Biochemist: The target is a SpoVT-AbrB domain-containing protein from Vulcanisaeta, with this sequence: MTFTEEIKVGRKGLPVNELPYTIKVYINNQVLVPANLVRSLGLDKVKYVSVIMEYNGYKIEVDNVKLLRTRHTASRQFTIPKEIREKYGIRPFDNVTIHMIIPRQAPPPLKN

The binder is a nanobody, starting from: EVQLVESGGGLVQAGGSLRLSCVASGISVSNRLFAWYRQPPGNERDWVATIFIKSAQYADSVKGRFTVSRDNAKNTLYLQMNSLEPEDTATYYCWDVNDNIWGQGTLVTVSS

Co-folded model of the target and the binder:
Amino acid sequence: MTFTEEIKVGRKGLPVNELPYTIKVYINNQVLVPANLVRSLGLDKVKYVSVIMEYNGYKIEVDNVKLLRTRHTASRQFTIPKEIREKYGIRPFDNVTIHMIIPRQAPPPLKN
Amino acid sequence: EVQLVESGGGLVQAGGSLRLSCVASGISVSNRLFAWYRQPPGNERDWVATIFIKSAQYADSVKGRFTVSRDNAKNTLYLQMNSLEPEDTATYYCWDVNDNIWGQGTLVTVSS
């Protein structure tokens, strides 16, 4: 008898305007930052962030990733880096919980 | 000219409290994304807190001890620091995230 909550099904499409929030990883390993949250955190002009997320009980810092625009919406998304996905076994459609979104300066240009 | 000027730093004993101010000129503090960062001696800048309108986020190391706030009438941001520890010793900076403008910093030294 294992009635877990409706993790995969029945998740309400309520506007997300607060942290933390739980969301499925997209097939392309990207995570949505919903438009209402972008507005409530003031992220509409922010290009780089660090993200504190939770997966399978691990607290994971995703450091200094681009905050990408989505097509024709106010939402954003970021790609979970490959080294993090491999380290923690994160796959598309897994749930992650986003705890913090921290604005960062753009990293310096690559050079020596 | 846009400027951010931090003040309120100084020497304080462990367990003490201090309030930092960040006075803005040339811009309004209203409806803008600001952050507090700190740089411990010999180390890189670490994120402390973010504030946008009524939303605030805090680094785990300061959560429950530090509070960020805004006074629109005085065009000033505040960082209230309670239960200070020697590890809080750093130069503290406020940052206008959207315009990428930093203050000059104010030194906080916490003695044991």

Where does it sit?

Structural biologist: Against the target's helix and loop at L37 to V46, and its strand and loop at H99 to Q105. Numbering is sequential along each chain, not an antibody scheme. All structures and binding effects here are computed, with no experimental measurement behind them.

Biochemist: What do the nanobody changes V97T and N98Q do?

Structural biologist: In CDR3, V97 rests on the target's P103, and N98 on its K45. The pair is predicted to impair binding greatly, and no reliable pose emerges. A hydroxyl may suit the nonpolar proline ring poorly, or glutamine may be too long.

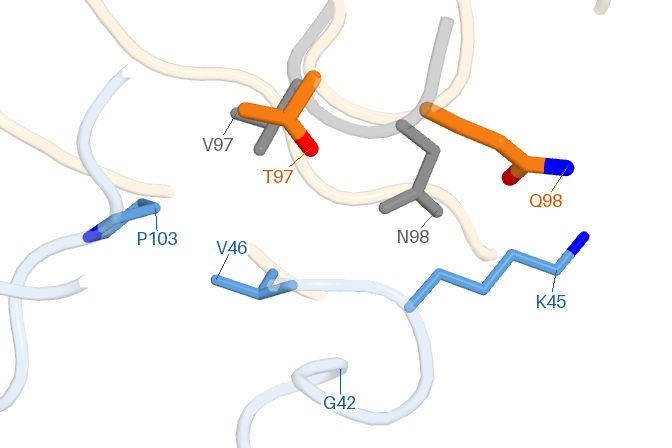
V97T and N98Q on the earlier pose near target K45 and P103, with old side chains gray, new ones orange and target residues blue. In every panel, a dashed line is a polar contact in that particular model; the discussion ignores those that don't recur across predictions.

Biochemist: And T50V with F52V?

Structural biologist: In CDR2, T50 touches target P103, while F52 covers target S40, L41 and G42. This design is inferior by the score. V50 keeps P103, but V52 reaches only L41. That lost coverage may outweigh new contacts, including a salt bridge from binder D46 to target R104.

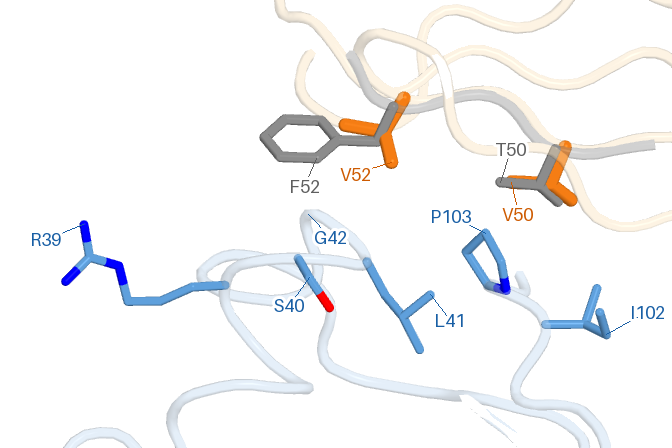
T50V and F52V beside target S40, L41, G42 and P103.

Biochemist: What about S55Y and N100Y?

Structural biologist: S55 in CDR2 grazes target S40 and L41; N100 in CDR3 hydrogen-bonds to target Q105. By the model, the design is far less likely to bind. Its placement is uncertain, so crowding by tyrosine is only a guess.

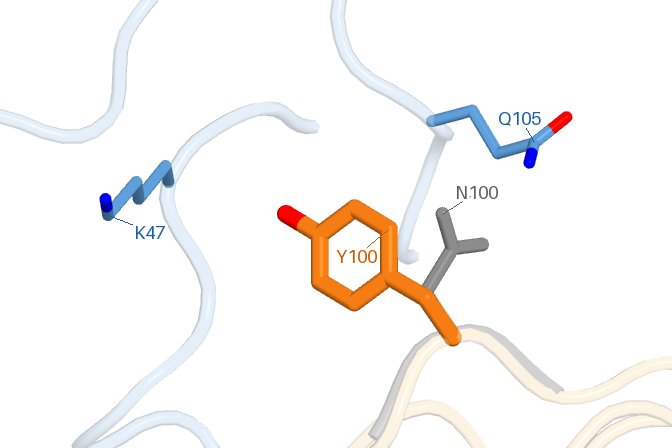
N100Y laid onto the earlier pose, near target K47 and Q105.

Biochemist: Suppose N100Y comes with N98T instead?

Structural biologist: These asparagines contact target Q105 and K45, respectively. Replacing them is predicted to impair binding, though less severely. Y100 lies against Q105 without the hydrogen bond, and T98 hardly reaches K45; either loss could matter. Since N100Y allows a pose here, S55Y may have been the greater problem before.

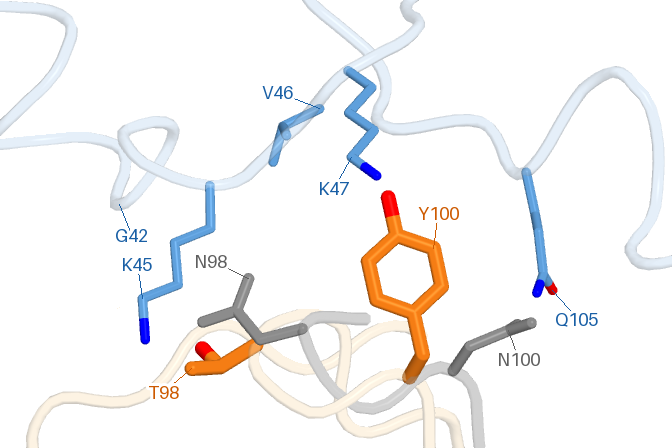
N98T and N100Y with target K45 and Q105.

Biochemist: How do L33G and N98S fare?

Structural biologist: L33 in CDR1 leans on target P103, and N98 on target K45. The result is far inferior by the score. G33 has no stable contact, S98 only brushes the target, and the pose shifts, taking binder F52 off target S40 and G42. Lost packing probably outweighs a new salt bridge between binder D99 and target K45.

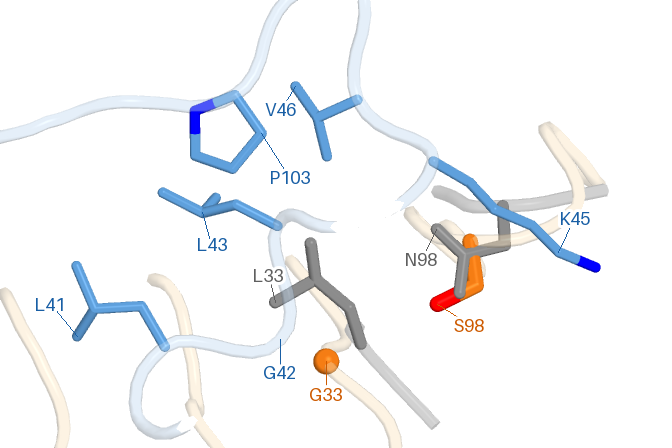
L33G and N98S near target G42, K45 and P103.

Biochemist: What happens with F52I and Y58W?

Structural biologist: F52 spans target S40 to G42, while Y58 in CDR2 skims target M100. These changes are predicted to impair binding sharply. No dependable pose results; perhaps branched isoleucine fits the helix end less well than a flat ring.

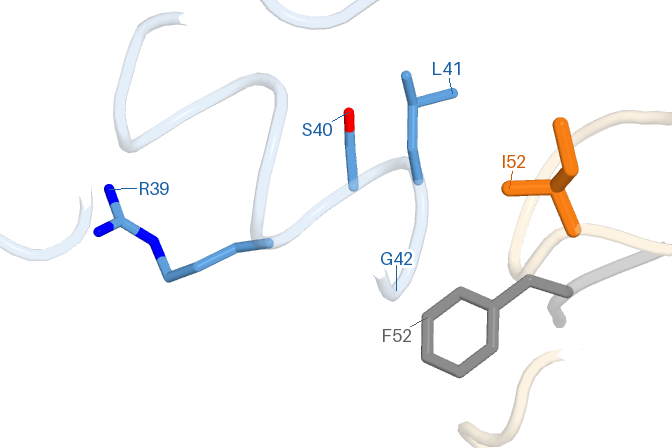
F52I beside target S40, L41 and G42.

Biochemist: And Y58A with W95N?

Structural biologist: Y58 has only that light contact, whereas W95 in CDR3 stretches across target P103, R104 and Q105. Binding is much less likely, by the model, and the pose is unresolved. Losing tryptophan's broad surface is the likelier cause, though neither change is isolated.

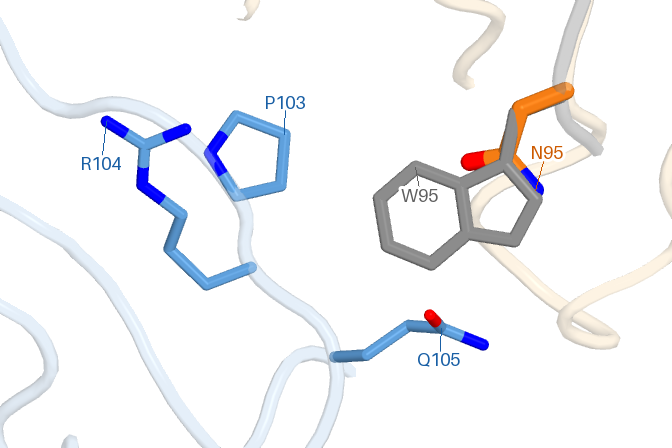
W95N laid onto the earlier pose, near target P103, R104 and Q105.

Biochemist: What of Y58H and N98F?

Structural biologist: Y58 borders target M100, and N98 lies against target K45. By the score, this design is greatly inferior. It has no trustworthy pose, but a bulky, nonpolar ring may be ill suited to the polar loop around K45.

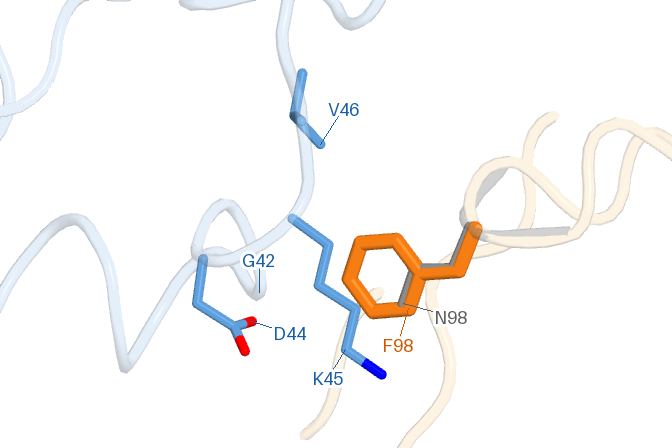
N98F laid onto the earlier pose, near target G42, D44 and K45.

Biochemist: How about F52Q and N100S?

Structural biologist: F52 covers the target's helix end, and N100 bonds to its Q105. The changes are predicted to impair binding heavily, leaving no clear pose. Glutamine may not replace the ring's packing, and serine may fall short of Q105.

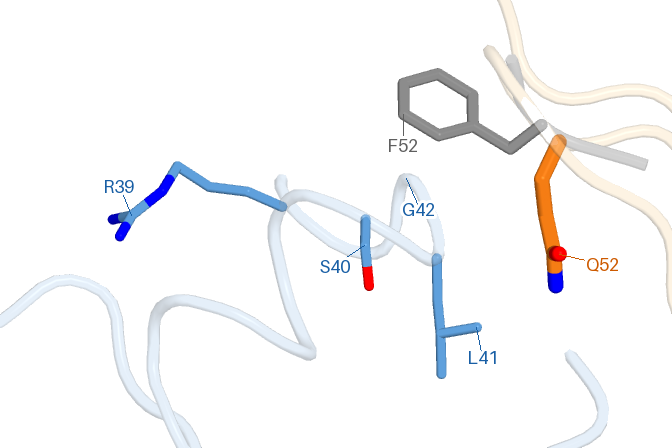
F52Q with target S40, L41 and G42.

Biochemist: And L33Y together with F52H?

Structural biologist: L33 meets target P103, and F52 target S40 to G42. This design is far less likely to bind, by the model, and cannot be placed reliably. Tyrosine could crowd the interface, while histidine offers a smaller, more polar ring. The starting sequence remains the best design so far.

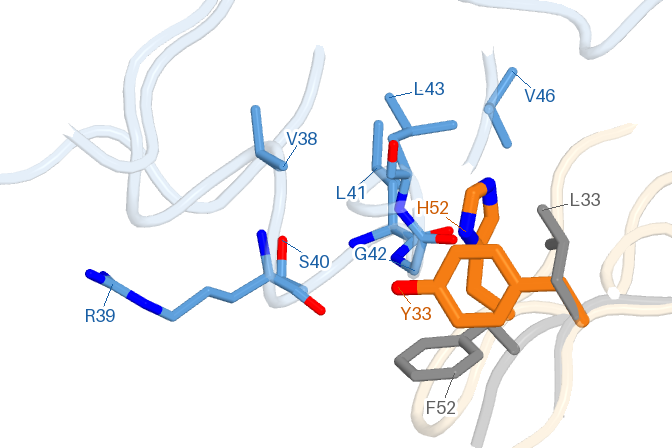
L33Y and F52H laid onto the earlier pose, near target S40 to L43.

Biochemist: What do Y58R and N100D give?

Structural biologist: Y58 grazes target M100, and N100 hydrogen-bonds to target Q105. The pair is predicted to improve binding, and both changes carry forward. R58 and D100 make the same contacts as their predecessors, so these don't explain the gain. The new charges might contribute.

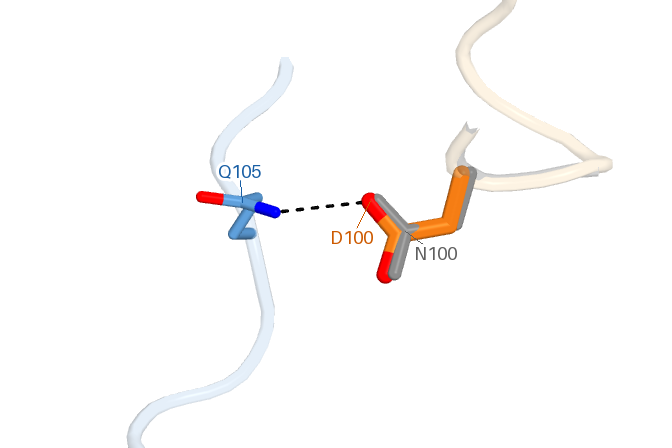
N100D beside target Q105.

Biochemist: From there, what about L33I and R58Y?

Structural biologist: L33 rests on target P103, and R58 brushes target M100. The design is inferior by the score to the best design so far. I33 meets target G42 and L43 instead, while Y58 stays marginal. Despite gains elsewhere, binder F52 loses G42, and binder S55 loses a hydrogen bond it had acquired to target S40's backbone. Isoleucine's branching may unsettle CDR2, or losing arginine may cost something.

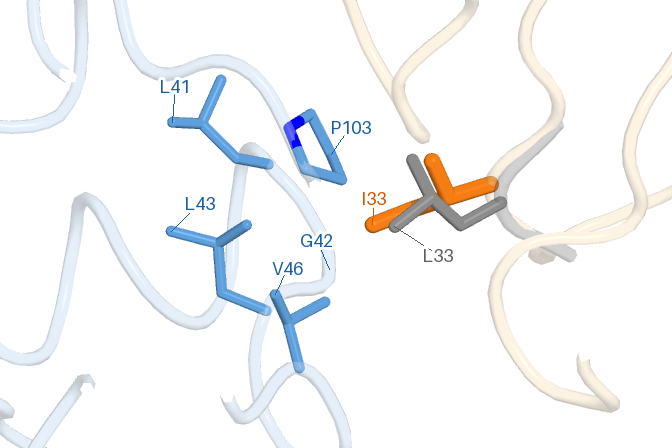
L33I near target G42, L43 and P103.

Biochemist: What happens with F52G and S55I?

Structural biologist: F52 covers target S40 to G42, and S55 bonds to the backbone of S40. By the model, this design is more likely to bind, becoming the best design so far. The pose shifts: G52 makes little contact, but the backbones of binder I53, K54 and I55 hydrogen-bond to that of S40, and I55 nestles against S40 and L41. Removing the ring plausibly lets CDR2 approach while isoleucine supplies packing. The earlier replacements at 52 all kept a side chain and lacked this partner.

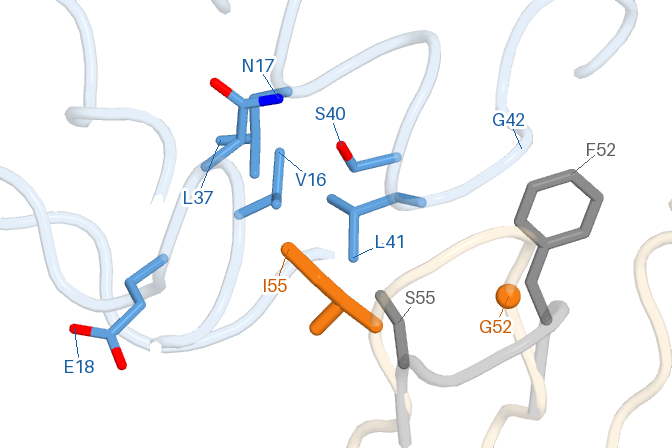
F52G and S55I with target S40, L41 and G42.

Biochemist: And L33A with A56T?

Structural biologist: L33 touches target P103; A56 in CDR2 has no lasting contact. The result is superior by the score, and both changes are kept. A33 sits against target G42, while T56 still lacks a steady partner. Binder V97 gains target V46, and binder N98 bonds to the backbone of target G42 and D44. Alanine may let that loop approach while offering packing that glycine cannot, although T56 could contribute indirectly.

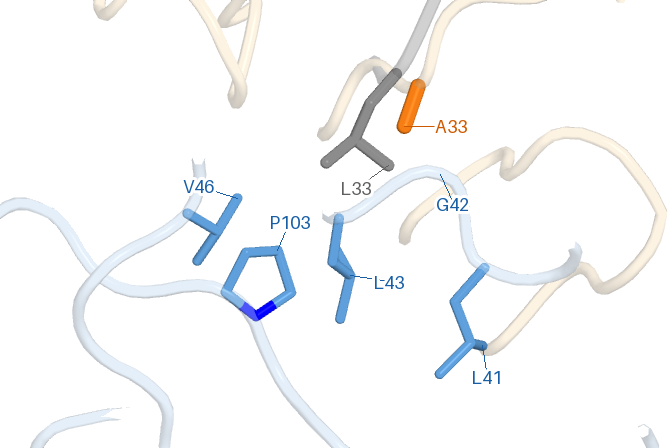
L33A near target G42, V46 and P103.

Biochemist: How do G52D and I53Q fare?

Structural biologist: G52 lies lightly by target S40 and L41; I53 bonds to the S40 backbone and touches target G42. Changing both is predicted to impair binding severely, with no credible pose. Aspartate may force bulk and charge into a tight space, and glutamine may sacrifice nonpolar packing.

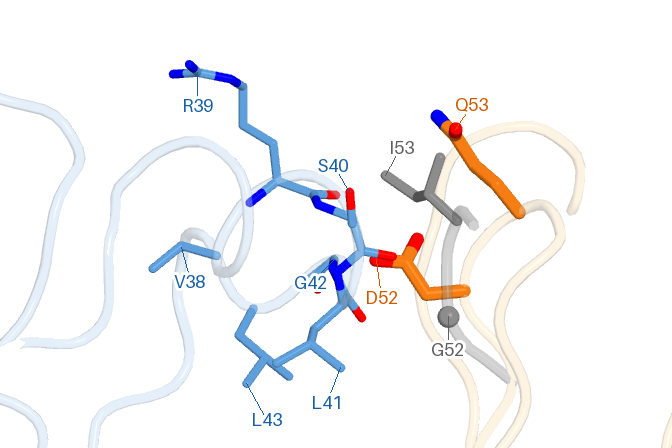
G52D and I53Q laid onto the earlier pose, near target S40, L41 and G42.

Biochemist: What about I55S and D99I?

Structural biologist: I55 presses against target S40 and L41, with a backbone bond to S40; D99 in CDR3 now forms a salt bridge with target K45. The design is less likely to bind, by the model. S55 only skims the helix, I99 has no stable contact, and binder N98 loses its bond to target D44. Lost packing and lost charge pairing could both matter.

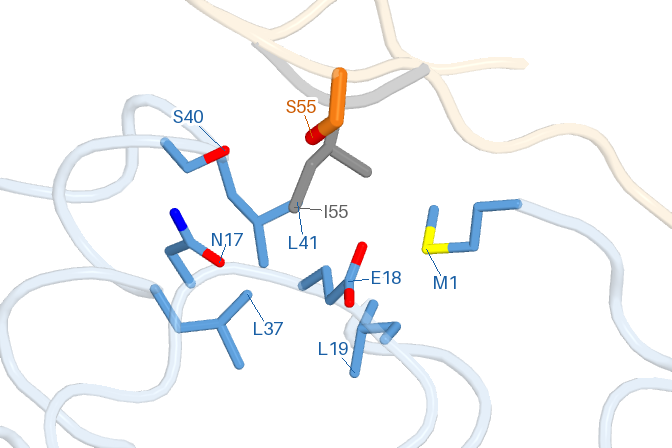
I55S beside target L37, S40 and L41.

Biochemist: Which design is best overall?

Structural biologist: The one carrying L33A, F52G, S55I, A56T, Y58R and N100D. It is far superior to the start by the score, and its interface is predicted with confidence. Its sequence is: EVQLVESGGGLVQAGGSLRLSCVASGISVSNRAFAWYRQPPGNERDWVATIGIKITQRADSVKGRFTVSRDNAKNTLYLQMNSLEPEDTATYYCWDVNDDIWGQGTLVTVSS

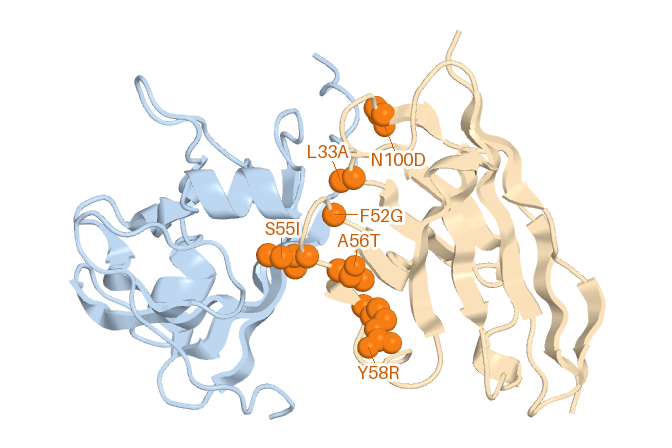
The final complex, with the target pale blue, the binder pale orange and side chains differing from the start as orange spheres.

Biochemist: So what does this target want from a binder?

Structural biologist: Along the target's M100 to Q105, the predictions favor broad aromatic surfaces from binder W47, W95 and W102, compact packing from T50 and V97, and hydrogen bonds from Y37, Q57 and D100.

At the target's helix end, they favor close backbone contact from binder positions 53 to 55, with glycine at 52, isoleucine at 53 and 55, and alanine at 33. For the target's adjoining loop, they favor binder N98 bonding to the backbone and an acidic residue at 99 facing target K45.

Because changes come in pairs, individual warnings are tentative. The predictions disfavor removing W95, replacing N98, adding a side chain back at 52, placing tyrosine at 33 or 55, and trimming 33 all the way to glycine.